Researcher: The target is a cAMP-dependent protein kinase from Dikarya: MRTSISRWSGKREGSSESVEKGPTIAQRVVKRPTGSYRLSDFIVQRTLGTGSFGRVHLVRSKHNLRFYAIKVLNKEKVVRLKQVEHTNNEQHILAAVQHPFIINLWGCFQDATNLYMVMDFVPGGELFTLLRRSNRFPDPVAKFYAAEVALALNHLHGFNIIYRDLKPENILLNHDGHIKVADFGFAKPCAATTWTLCGTPDYLAPEIVNQQRYNKSVDWYALGVLIFEMLSGLPPYHHPDPNPVLLYERILNGPGFIKWPAFNNLATDLILKLMESDPSKRYGNMRHGAGDVFAHPWFREVDWDKLQAREITAPYLPRISGDGDASAFDQYPEDNVAAQYGQPGPDTFGSAFPNFEYAGGMA

The starting design is an 85-residue minibinder: PSLDEEIDIRLERYVKRHPQYAKDLRRMRKIAFSDEPFDEAEDKEFFKLLRKFIKDKNLKGKKEPYDLMALMQQRAEEAREAALQ

Computed backbone of the complex, before any changes:
């Protein structure tokens, strides 16, 4: 699992948000059924994943007995790692968007110590796990996942949202084999440009590494990296002796130095156009926007309307033996951590999260 | 040797042979070993120096200074992780 970087900048986001085109997230928020969530509404079960700020757990709703995932974020750690704005963006963005290939947010709440985000439980696990187990994907399989990611990115970009952390670890497989893009910790509303250094090193566009201002086209660059990794099994600048400084050098030198595996020539062509070092010449960021990506010959046989409607059978169906089957996820030490949730005490950091509560449906 | 010992061994060896980089590399080392692992200004300075080295044409293809800087970055990350536990 590859750790995303954000510690190098540590800085608050978007201090020079300039001309805003199109509606803001606040203007696009659809009002949802009222109600409130609290920790006692759920039976907290095993850990599905861990991170710097806390854990993701499988939970069962006491209301409807269905399974969900709950992301538990320690408020002190979020503040100490300078991630308050990123965390608030994650909540606000997920509350505002709805798309078949984006994880749904059902509710948010907090107590004295933690923030809680109730989300879909996506039982097929990470695309990363499937990819590493498969070594690499056949061209039609990679195309299927790339096309669904492209639809998700286009949807977010239509709301002026930059995702900024596209990688196989953040793409989950639903029971029907269709994707859900998850983990919006670096997602940001941005009508024009921003400059924060964040994301995962192998997936960073060169303008991010240069600490230049950048726009939504960094997500299209990351799609190019994703397609390469799916087809070859490793990202384009991978080296067996990992050195992140050499990785940044390779990113800055550009894709002309890549030793290309024997890919479908159309896939190679698309990857090069997505990984274009000049953002103004990068596919997804030119006059026709995402239209250039959707129209690329590698995607020629893709019926985009049927794909969006999940009417194309996924190439892999996860082996799920029942609701709440979390066997696709790695095991983690539980260490009695969940017993510490909900403990009373002073809410030292609550003022950093004043609008965090959300109720998006009946979980 | 420990990560801290390895950094200092490599740093002293390299700056002895390349004194023109000593100021910047010692500054990077000081930031990586800081008692304040969440200092935003120091994080920005470290990355600025790192980019300066990446863009230095005399260092292109020189594995030794890149390995040293990667160890310093690793040390800073481990310090942040330790502080969260």
């Amino acid at each position: 699992m590859r750790t995303s970087i954000s510690r190098w900048s540590g800085k608050r986001e978007g201090s020079s948000e300039s001309v805003e085109k199109g509606p803001t997230i606040a203007q696009r928020v659809v009002k949802r059924p009222t109600g409130s969530y609290r920790l006692s509404d759920f039976i907290v079960q095993r850990t599905l994943g861990t991170g710097s700020f806390g854990r993701v757990h499988l939970v069962r709703s006491k209301h409807n007995l269905r399974f969900y995932a709950i992301k538990v974020l320690n408020k002190e750690k979020v503040v100490r790692l300078k991630q308050v704005e990123h965390t608030n963006n994650e909540q606000h963005i997920l509350a505002a968007v709805q798309h078949p290939f984006i994880i749904n947010l059902w509710g948010c709440f907090q107590d004295a110590t933690n923030l809680y985000m109730v989300m879909d439980f996506v039982p097929g696990g990470e695309l990363f796990t499937l990819l590493r187990r498969s070594n690499r994907f056949p061209d039609p399989v990679a195309k299927f996942y790339a096309a669904e990611v492209a639809l998700a990115l286009n949807h977010l970009h239509g709301f002026n949202i930059i995702y900024r952390d596209l990688k196989p670890e953040n793409i989950l497989l639903n029971h029907d084999g269709h994707i859900k893009v998850a983990d919006f910790g670096f997602a940001k509303p941005c009508a024009a440009t921003t400059w924060t250094l964040c994301g995962t090193p192998d997936y960073l566009a060169p303008e991010i590494v240069n600490q230049q201002r950048y726009n939504k086209s960094v997500d299209w660059y990351a799609l190019g990296v994703l397609i390469f990794e799916m087809l070859s099994g490793l990202p384009p600048y991978h080296h067996p002796d990992p050195n992140p400084v050499l990785l940044y050098e390779r990113i800055l030198n550009g894709p002309g130095f890549i030793k290309w595996p024997a890919f479908n020539n159309l896939a190679t062509d698309l990857i090069l156009k997505l990984m274009e070092s000049d953002p103004s010449k990068r596919y997804g960021n030119m006059r026709h926007g995402a239209g250039d990506v959707f129209a690329h010959p590698w995607f020629r046989e893709v019926d985009w309307d049927k794909l969006q409607a999940r009417e194309i059978t996924a190439p892999y169906l996860p082996r799920i033996s029942g609701d709440g089957d979390a066997s696709a996820f790695d095991q983690y030490p539980e260490d009695n951590v969940a017993a510490q949730y909900g403990q009373p005490g002073p809410d030292t950091f609550g003022s950093a999260f004043p609008n965090f509560e959300y109720a998006g449906g009946m979980a | 040797p420990s990560l801290d010992e390895e950094i200092d061994i490599r740093l002293e060896r390299y700056v002895k042979r390349h004194p023109q980089y000593a100021k910047d590399l010692r500054r990077m080392r000081k930031i990586a070993f800081s008692d304040e692992p969440f200092d935003e200004a120091e994080d920005k300075e470290f990355f600025k120096l790192l980019r300066k080295f990446i863009k230095d044409k005399n260092l292109k293809g020189k594995k030794e200074p890149y390995d040293l800087m990667a160890l310093m970055q690793q040390r800073a990350e481990e310090a942040r992780e330790a502080a969260l536990q």

Where do they meet?

Modeller: Binder helices 3 and 4 cover a largely hydrophobic target patch of Leu197, Val209, Pro244, Val245, Leu246 and Tyr248, bordered by Asn210, Asn243 and Glu249. The target also offers Trp8 and basic residues such as Arg7, Lys11 and Lys82. All structures and outcomes here are computed rather than measured.

Researcher: In what direction, if any, would the binder change Glu40Asp move binding?

Modeller: Predicted binding stays about level. The shorter acid on helix 3 still touches target Lys11, but exchanges a hydrogen bond to its backbone and contact with target Gly10 for a salt bridge with target Lys82. These may cancel out, and Glu40 stays.

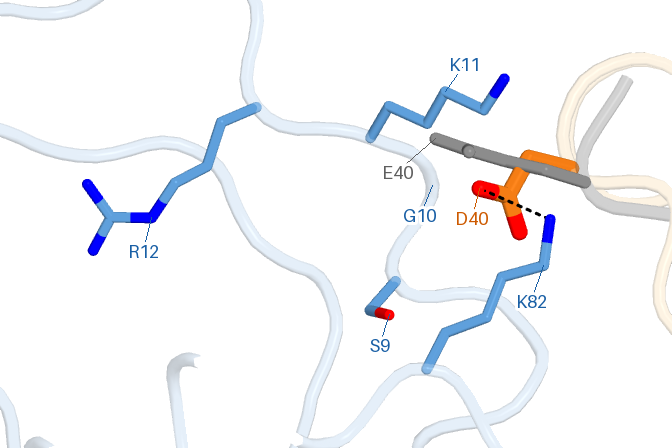
Glu40Asp near target Lys11 and Lys82, with the old side chain gray, the new one orange and target residues blue. Dashes in these pictures mark polar contacts in a single prediction; the text goes by what most predictions agree on, which may be fewer bonds.

Researcher: Would Asp43Leu outcompete the starting design?

Modeller: No, it is predicted to lose. Asp43, on helix 3, rests against target Trp8. The leucine variant cannot be placed reliably, so contacts cannot explain the drop.

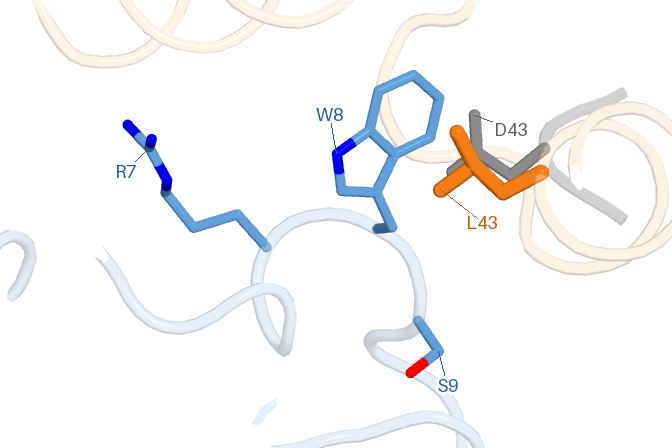
Asp43Leu beside target Arg7, Trp8 and Ser9.

Researcher: Is it true that Gln73Leu would leave binding unaffected?

Modeller: No, predicted binding rises sharply. On helix 4, glutamine touches target Trp8, whereas leucine meets target Pro244. Covering that nonpolar ring probably outweighs losses elsewhere, including binder Glu40's hydrogen bond. This becomes the current lead.

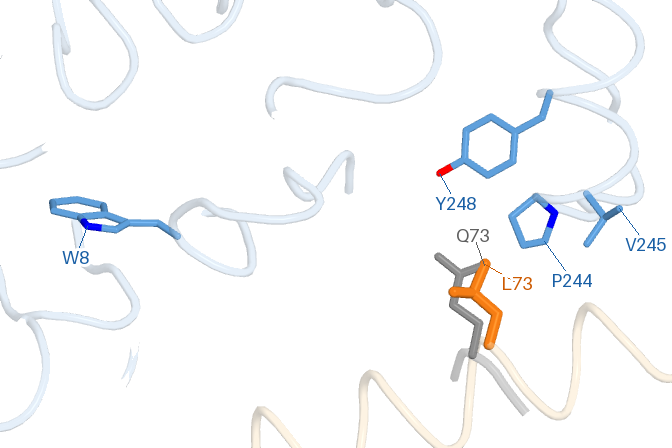
Gln73Leu among target Trp8, Pro244, Val245 and Tyr248.

Researcher: Does Glu36Trp disrupt association with the target?

Modeller: No, modelled association is essentially unaffected. The glutamate sits in a binder loop without a steady partner, while tryptophan reaches target Leu81. That extra hydrophobic contact apparently adds little, and the change is not kept.

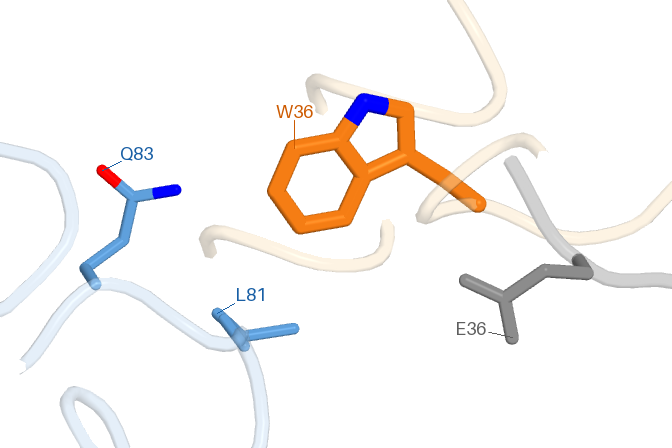
Glu36Trp near target Leu81 and Gln83, with the old binder laid onto the new pose.

Researcher: Does Tyr66Arg compromise recognition of the target?

Modeller: Yes, predicted recognition suffers badly. Tyr66, on helix 4, lies against target Val245 and Leu246 and hydrogen-bonds to target Glu249. Arginine keeps both nonpolar neighbours and forms a salt bridge with the glutamate. Its flexible, charged chain is probably a poor substitute for a flat ring on this surface.

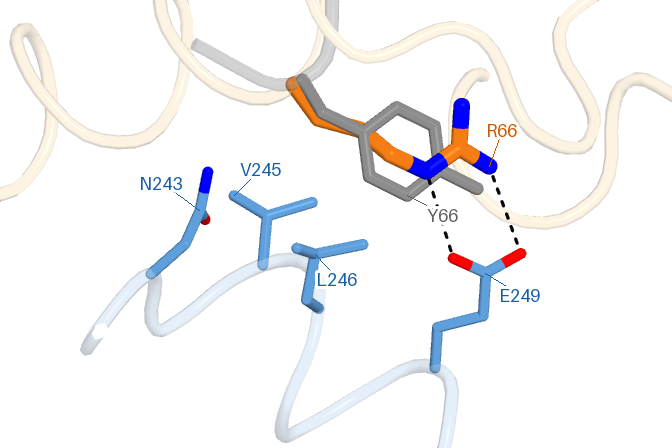
Tyr66Arg beside target Val245, Leu246 and Glu249.

Researcher: Does Met69Leu undermine what the current lead already does well?

Modeller: No, it is predicted to keep pace. Either side chain on helix 4 touches target Val245, suggesting that both supply enough nonpolar surface. Contacts elsewhere come and go, and Met69 stays.

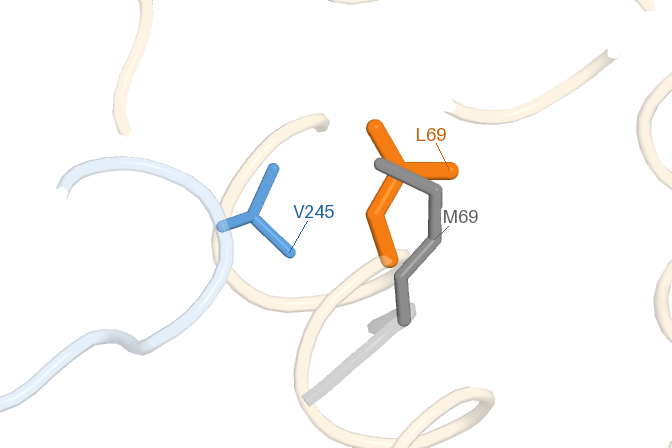
Met69Leu next to target Val245.

Researcher: Which way, if any, would Ala83Asp move binding?

Modeller: It is expected to stay put. Ala83, near the end of helix 4, hydrogen-bonds through its backbone to target Arg80, while aspartate finds no lasting partner. That bond seems dispensable, but the current lead stands.

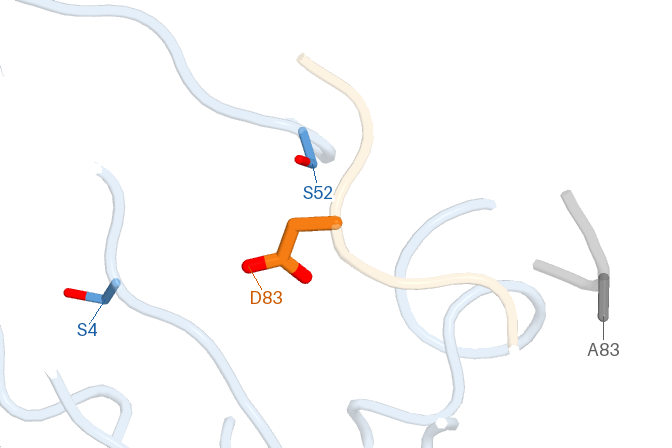
Ala83Asp with target Ser4 and Ser52, the old binder overlaid on the new pose.

Researcher: Would Phe38Asp outcompete the current lead?

Modeller: Yes, it is predicted to. In the binder loop, phenylalanine touches target Leu81 and Lys82, while aspartate meets target Lys11. An acid plausibly suits these basic surroundings, although helix 4 also gains contacts with target Arg7 and Trp8. The change joins Gln73Leu in the current lead.

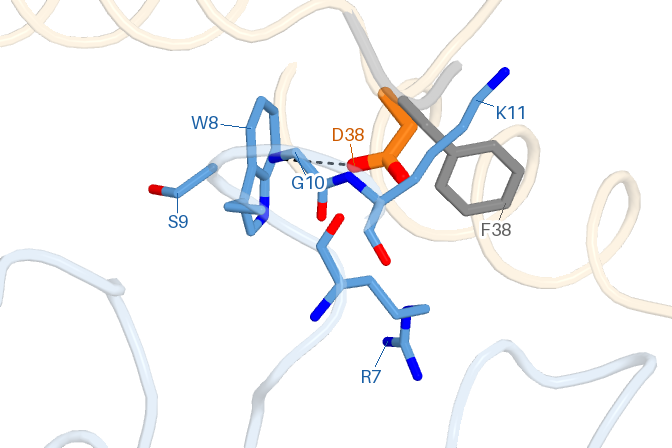
Phe38Asp near target Arg7, Trp8 and Lys11, the old binder overlaid on the new pose.

Researcher: Is it true that Arg80Glu on the binder would leave binding unaffected?

Modeller: No, predicted binding drops. This helix 4 arginine lies against target Arg7 and Trp8, and glutamate keeps only the former, without forming a salt bridge. Binder Glu77 also loses target Trp8. Packing may matter more here than pairing opposite charges.

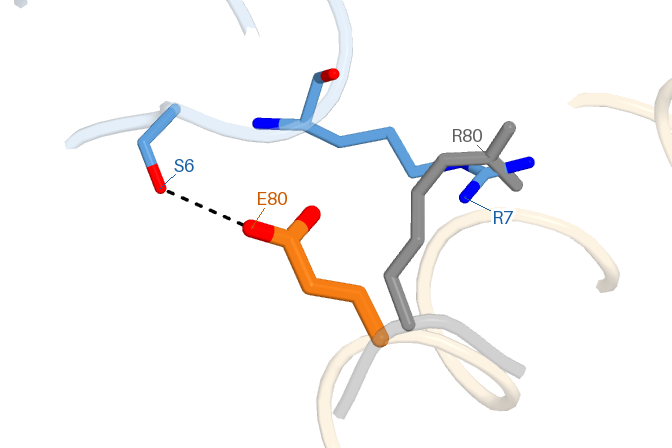
Arg80Glu beside target Ser6 and Arg7, the old binder overlaid on the new pose.

Researcher: Does Phe47Arg disrupt association?

Modeller: Yes, modelled association weakens. Phe47, on helix 3, contacts target Trp8, Leu197 and Gln211. Arginine loses the tryptophan and brings positive charge close to target Arg7. Repulsion and lost aromatic packing probably both contribute.

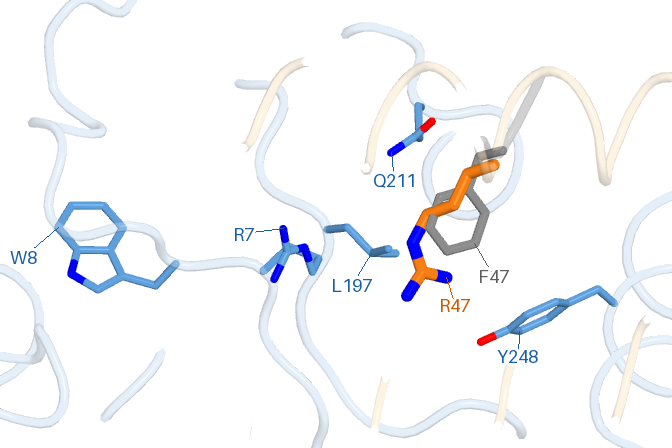
Phe47Arg among target Arg7, Trp8, Leu197 and Gln211.

Researcher: Does Ile54Thr compromise recognition?

Modeller: Yes, the predicted loss is large. Ile54, on helix 3, fits against target Val245, Tyr248 and Glu249. The smaller, polar threonine retains only the glutamate, and binder Leu50 also loses target Tyr248. The hydrophobic centre of the interface is likely left underfilled.

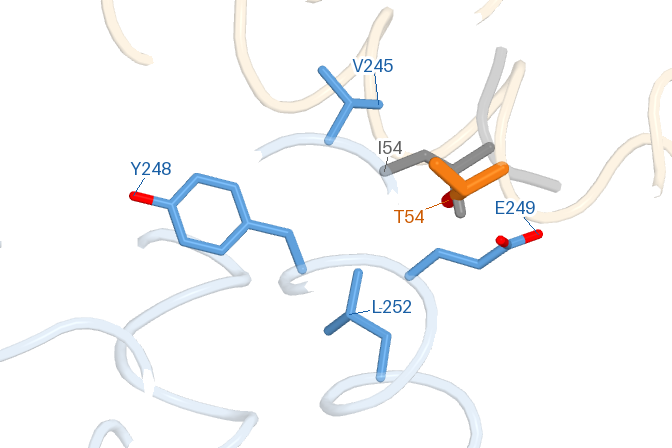
Ile54Thr facing target Val245, Tyr248 and Glu249.

Researcher: Does Ile54Tyr undermine what the current lead does well?

Modeller: Yes, predicted binding falls steeply. No dependable arrangement emerges to compare with isoleucine's contacts. Tyrosine may be too bulky, and together with threonine it suggests a need for both the size and the nonpolar character of isoleucine.

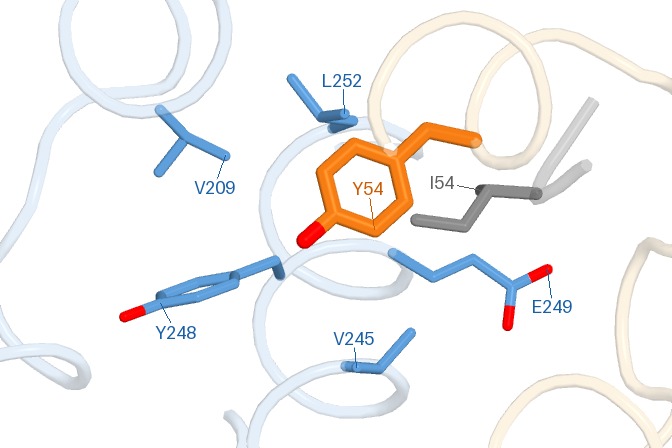
Ile54Tyr among target Val209, Val245, Tyr248, Glu249 and Leu252.

Researcher: In what direction, if any, would Asp43Ile move binding?

Modeller: Downward, by prediction. In the current lead, Asp43 touches target Trp8 and hydrogen-bonds to the backbone of target Ser9. Isoleucine keeps the packing, but its side chain cannot make that bond. This may contribute, as may binder Asp38 losing target Lys11.

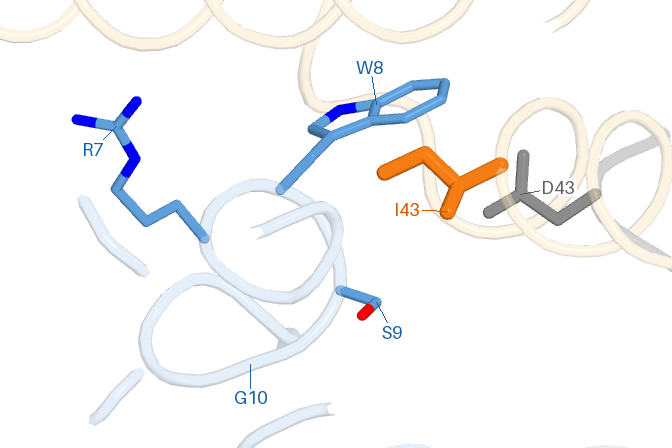
Asp43Ile alongside target Trp8 and Ser9.

Researcher: Would Arg51Ile outcompete the current lead?

Modeller: Yes, it is expected to. Arg51, on helix 3, touches target Asn210 and hydrogen-bonds to the backbone of target Val209. Isoleucine instead nestles against target Val209 and Leu252, plausibly extending the hydrophobic interface. Binder Phe47 also gains that valine, and binder Lys55 a hydrogen bond to target Asn210. The change is carried forward.

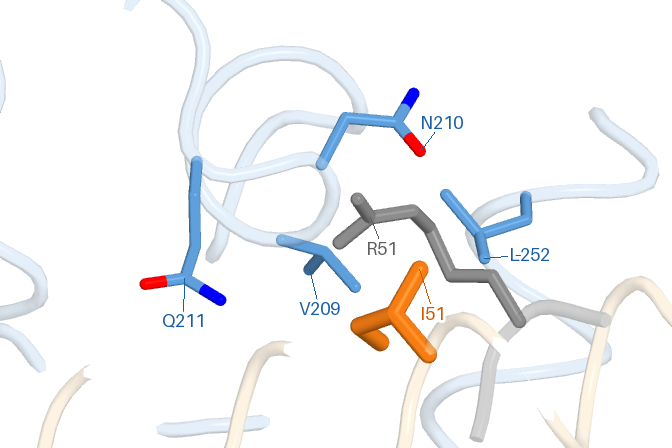
Arg51Ile near target Val209, Asn210 and Leu252.

Researcher: Is it true that Ala70Ile would leave binding unaffected?

Modeller: No, computed binding drops greatly. Ala70, on helix 4, sits against target Pro244. Isoleucine meets target Asn243 and Val245 instead, and binder Asp67 loses its hydrogen bond to that asparagine. The branched side chain probably crowds a close fit.

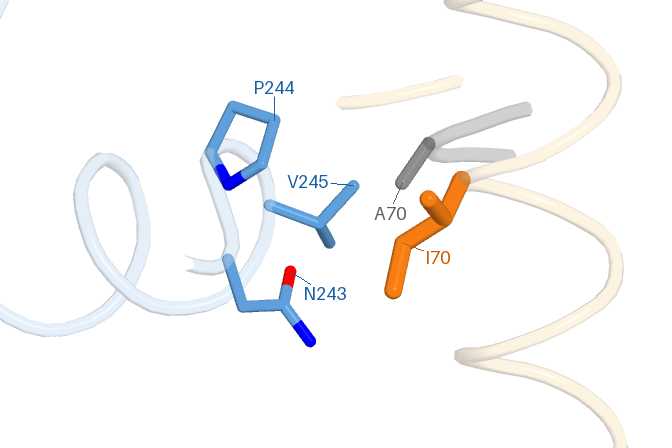
Ala70Ile beside target Asn243, Pro244 and Val245.

Researcher: Does Asp43Leu, now made on the current lead, disrupt association?

Modeller: No, predicted association is about the same. Both residues touch target Trp8, and binder Arg80 gains contacts with target Arg7. Asp43 has no bond to target Ser9 to lose here, but it has none in the starting design either, so that cannot explain why leucine fares differently. Its effect seems to depend on the surrounding design. Asp43 stays.

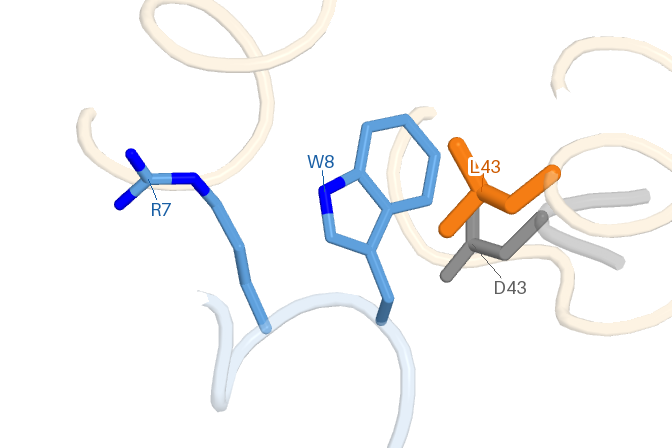
Asp43Leu next to target Arg7 and Trp8.

Researcher: Which design comes out best overall?

Modeller: Phe38Asp+Arg51Ile+Gln73Leu, which has a confidently modelled interface and is predicted to bind far better than the start: PSLDEEIDIRLERYVKRHPQYAKDLRRMRKIAFSDEPDDEAEDKEFFKLLIKFIKDKNLKGKKEPYDLMALMLQRAEEAREAALQ

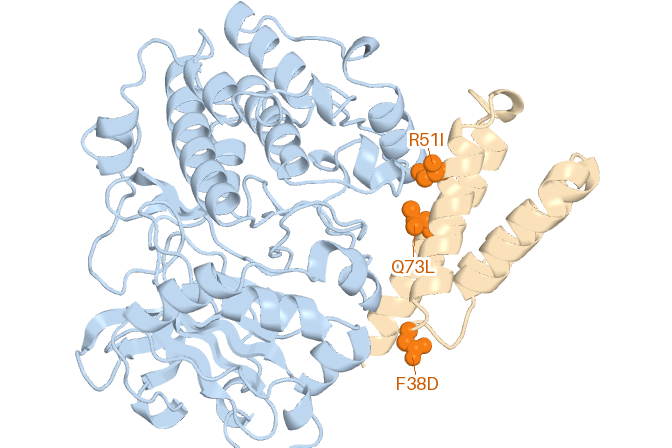
The final complex, with the target pale blue, the binder pale orange and the side chains changed by Phe38Asp+Arg51Ile+Gln73Leu as orange spheres.

Researcher: What does this target want from a binder?

Modeller: The predictions favor a closely fitted hydrophobic face across two helices. On binder helix 3, that means aromatic Phe47 and aliphatic Leu50, Ile51 and Ile54, covering target Leu197, Val209, Val245, Tyr248 and Leu252. On helix 4, they favor small Ala70 and nonpolar Leu73 against target Pro244, with methionine or leucine at position 69. Binder Tyr66 supplies both a ring for target Val245 and Leu246 and a hydrogen bond to target Glu249.

Polar residues surround that face. In the final model, binder Asp38 and Glu40 form salt bridges with target Lys82 and Arg12, while binder Lys55 and Asp67 hydrogen-bond to target Asn210 and Asn243.

On the binder, the predictions argue against arginine in place of the rings at 47 and 66, threonine or tyrosine at 54, added bulk at 70 and glutamate at 80. Hydrophobic replacements at 43 are neutral at best. Nonpolar side chains appear to help where they fit the space, and a new salt bridge need not repay the loss of a well-placed ring.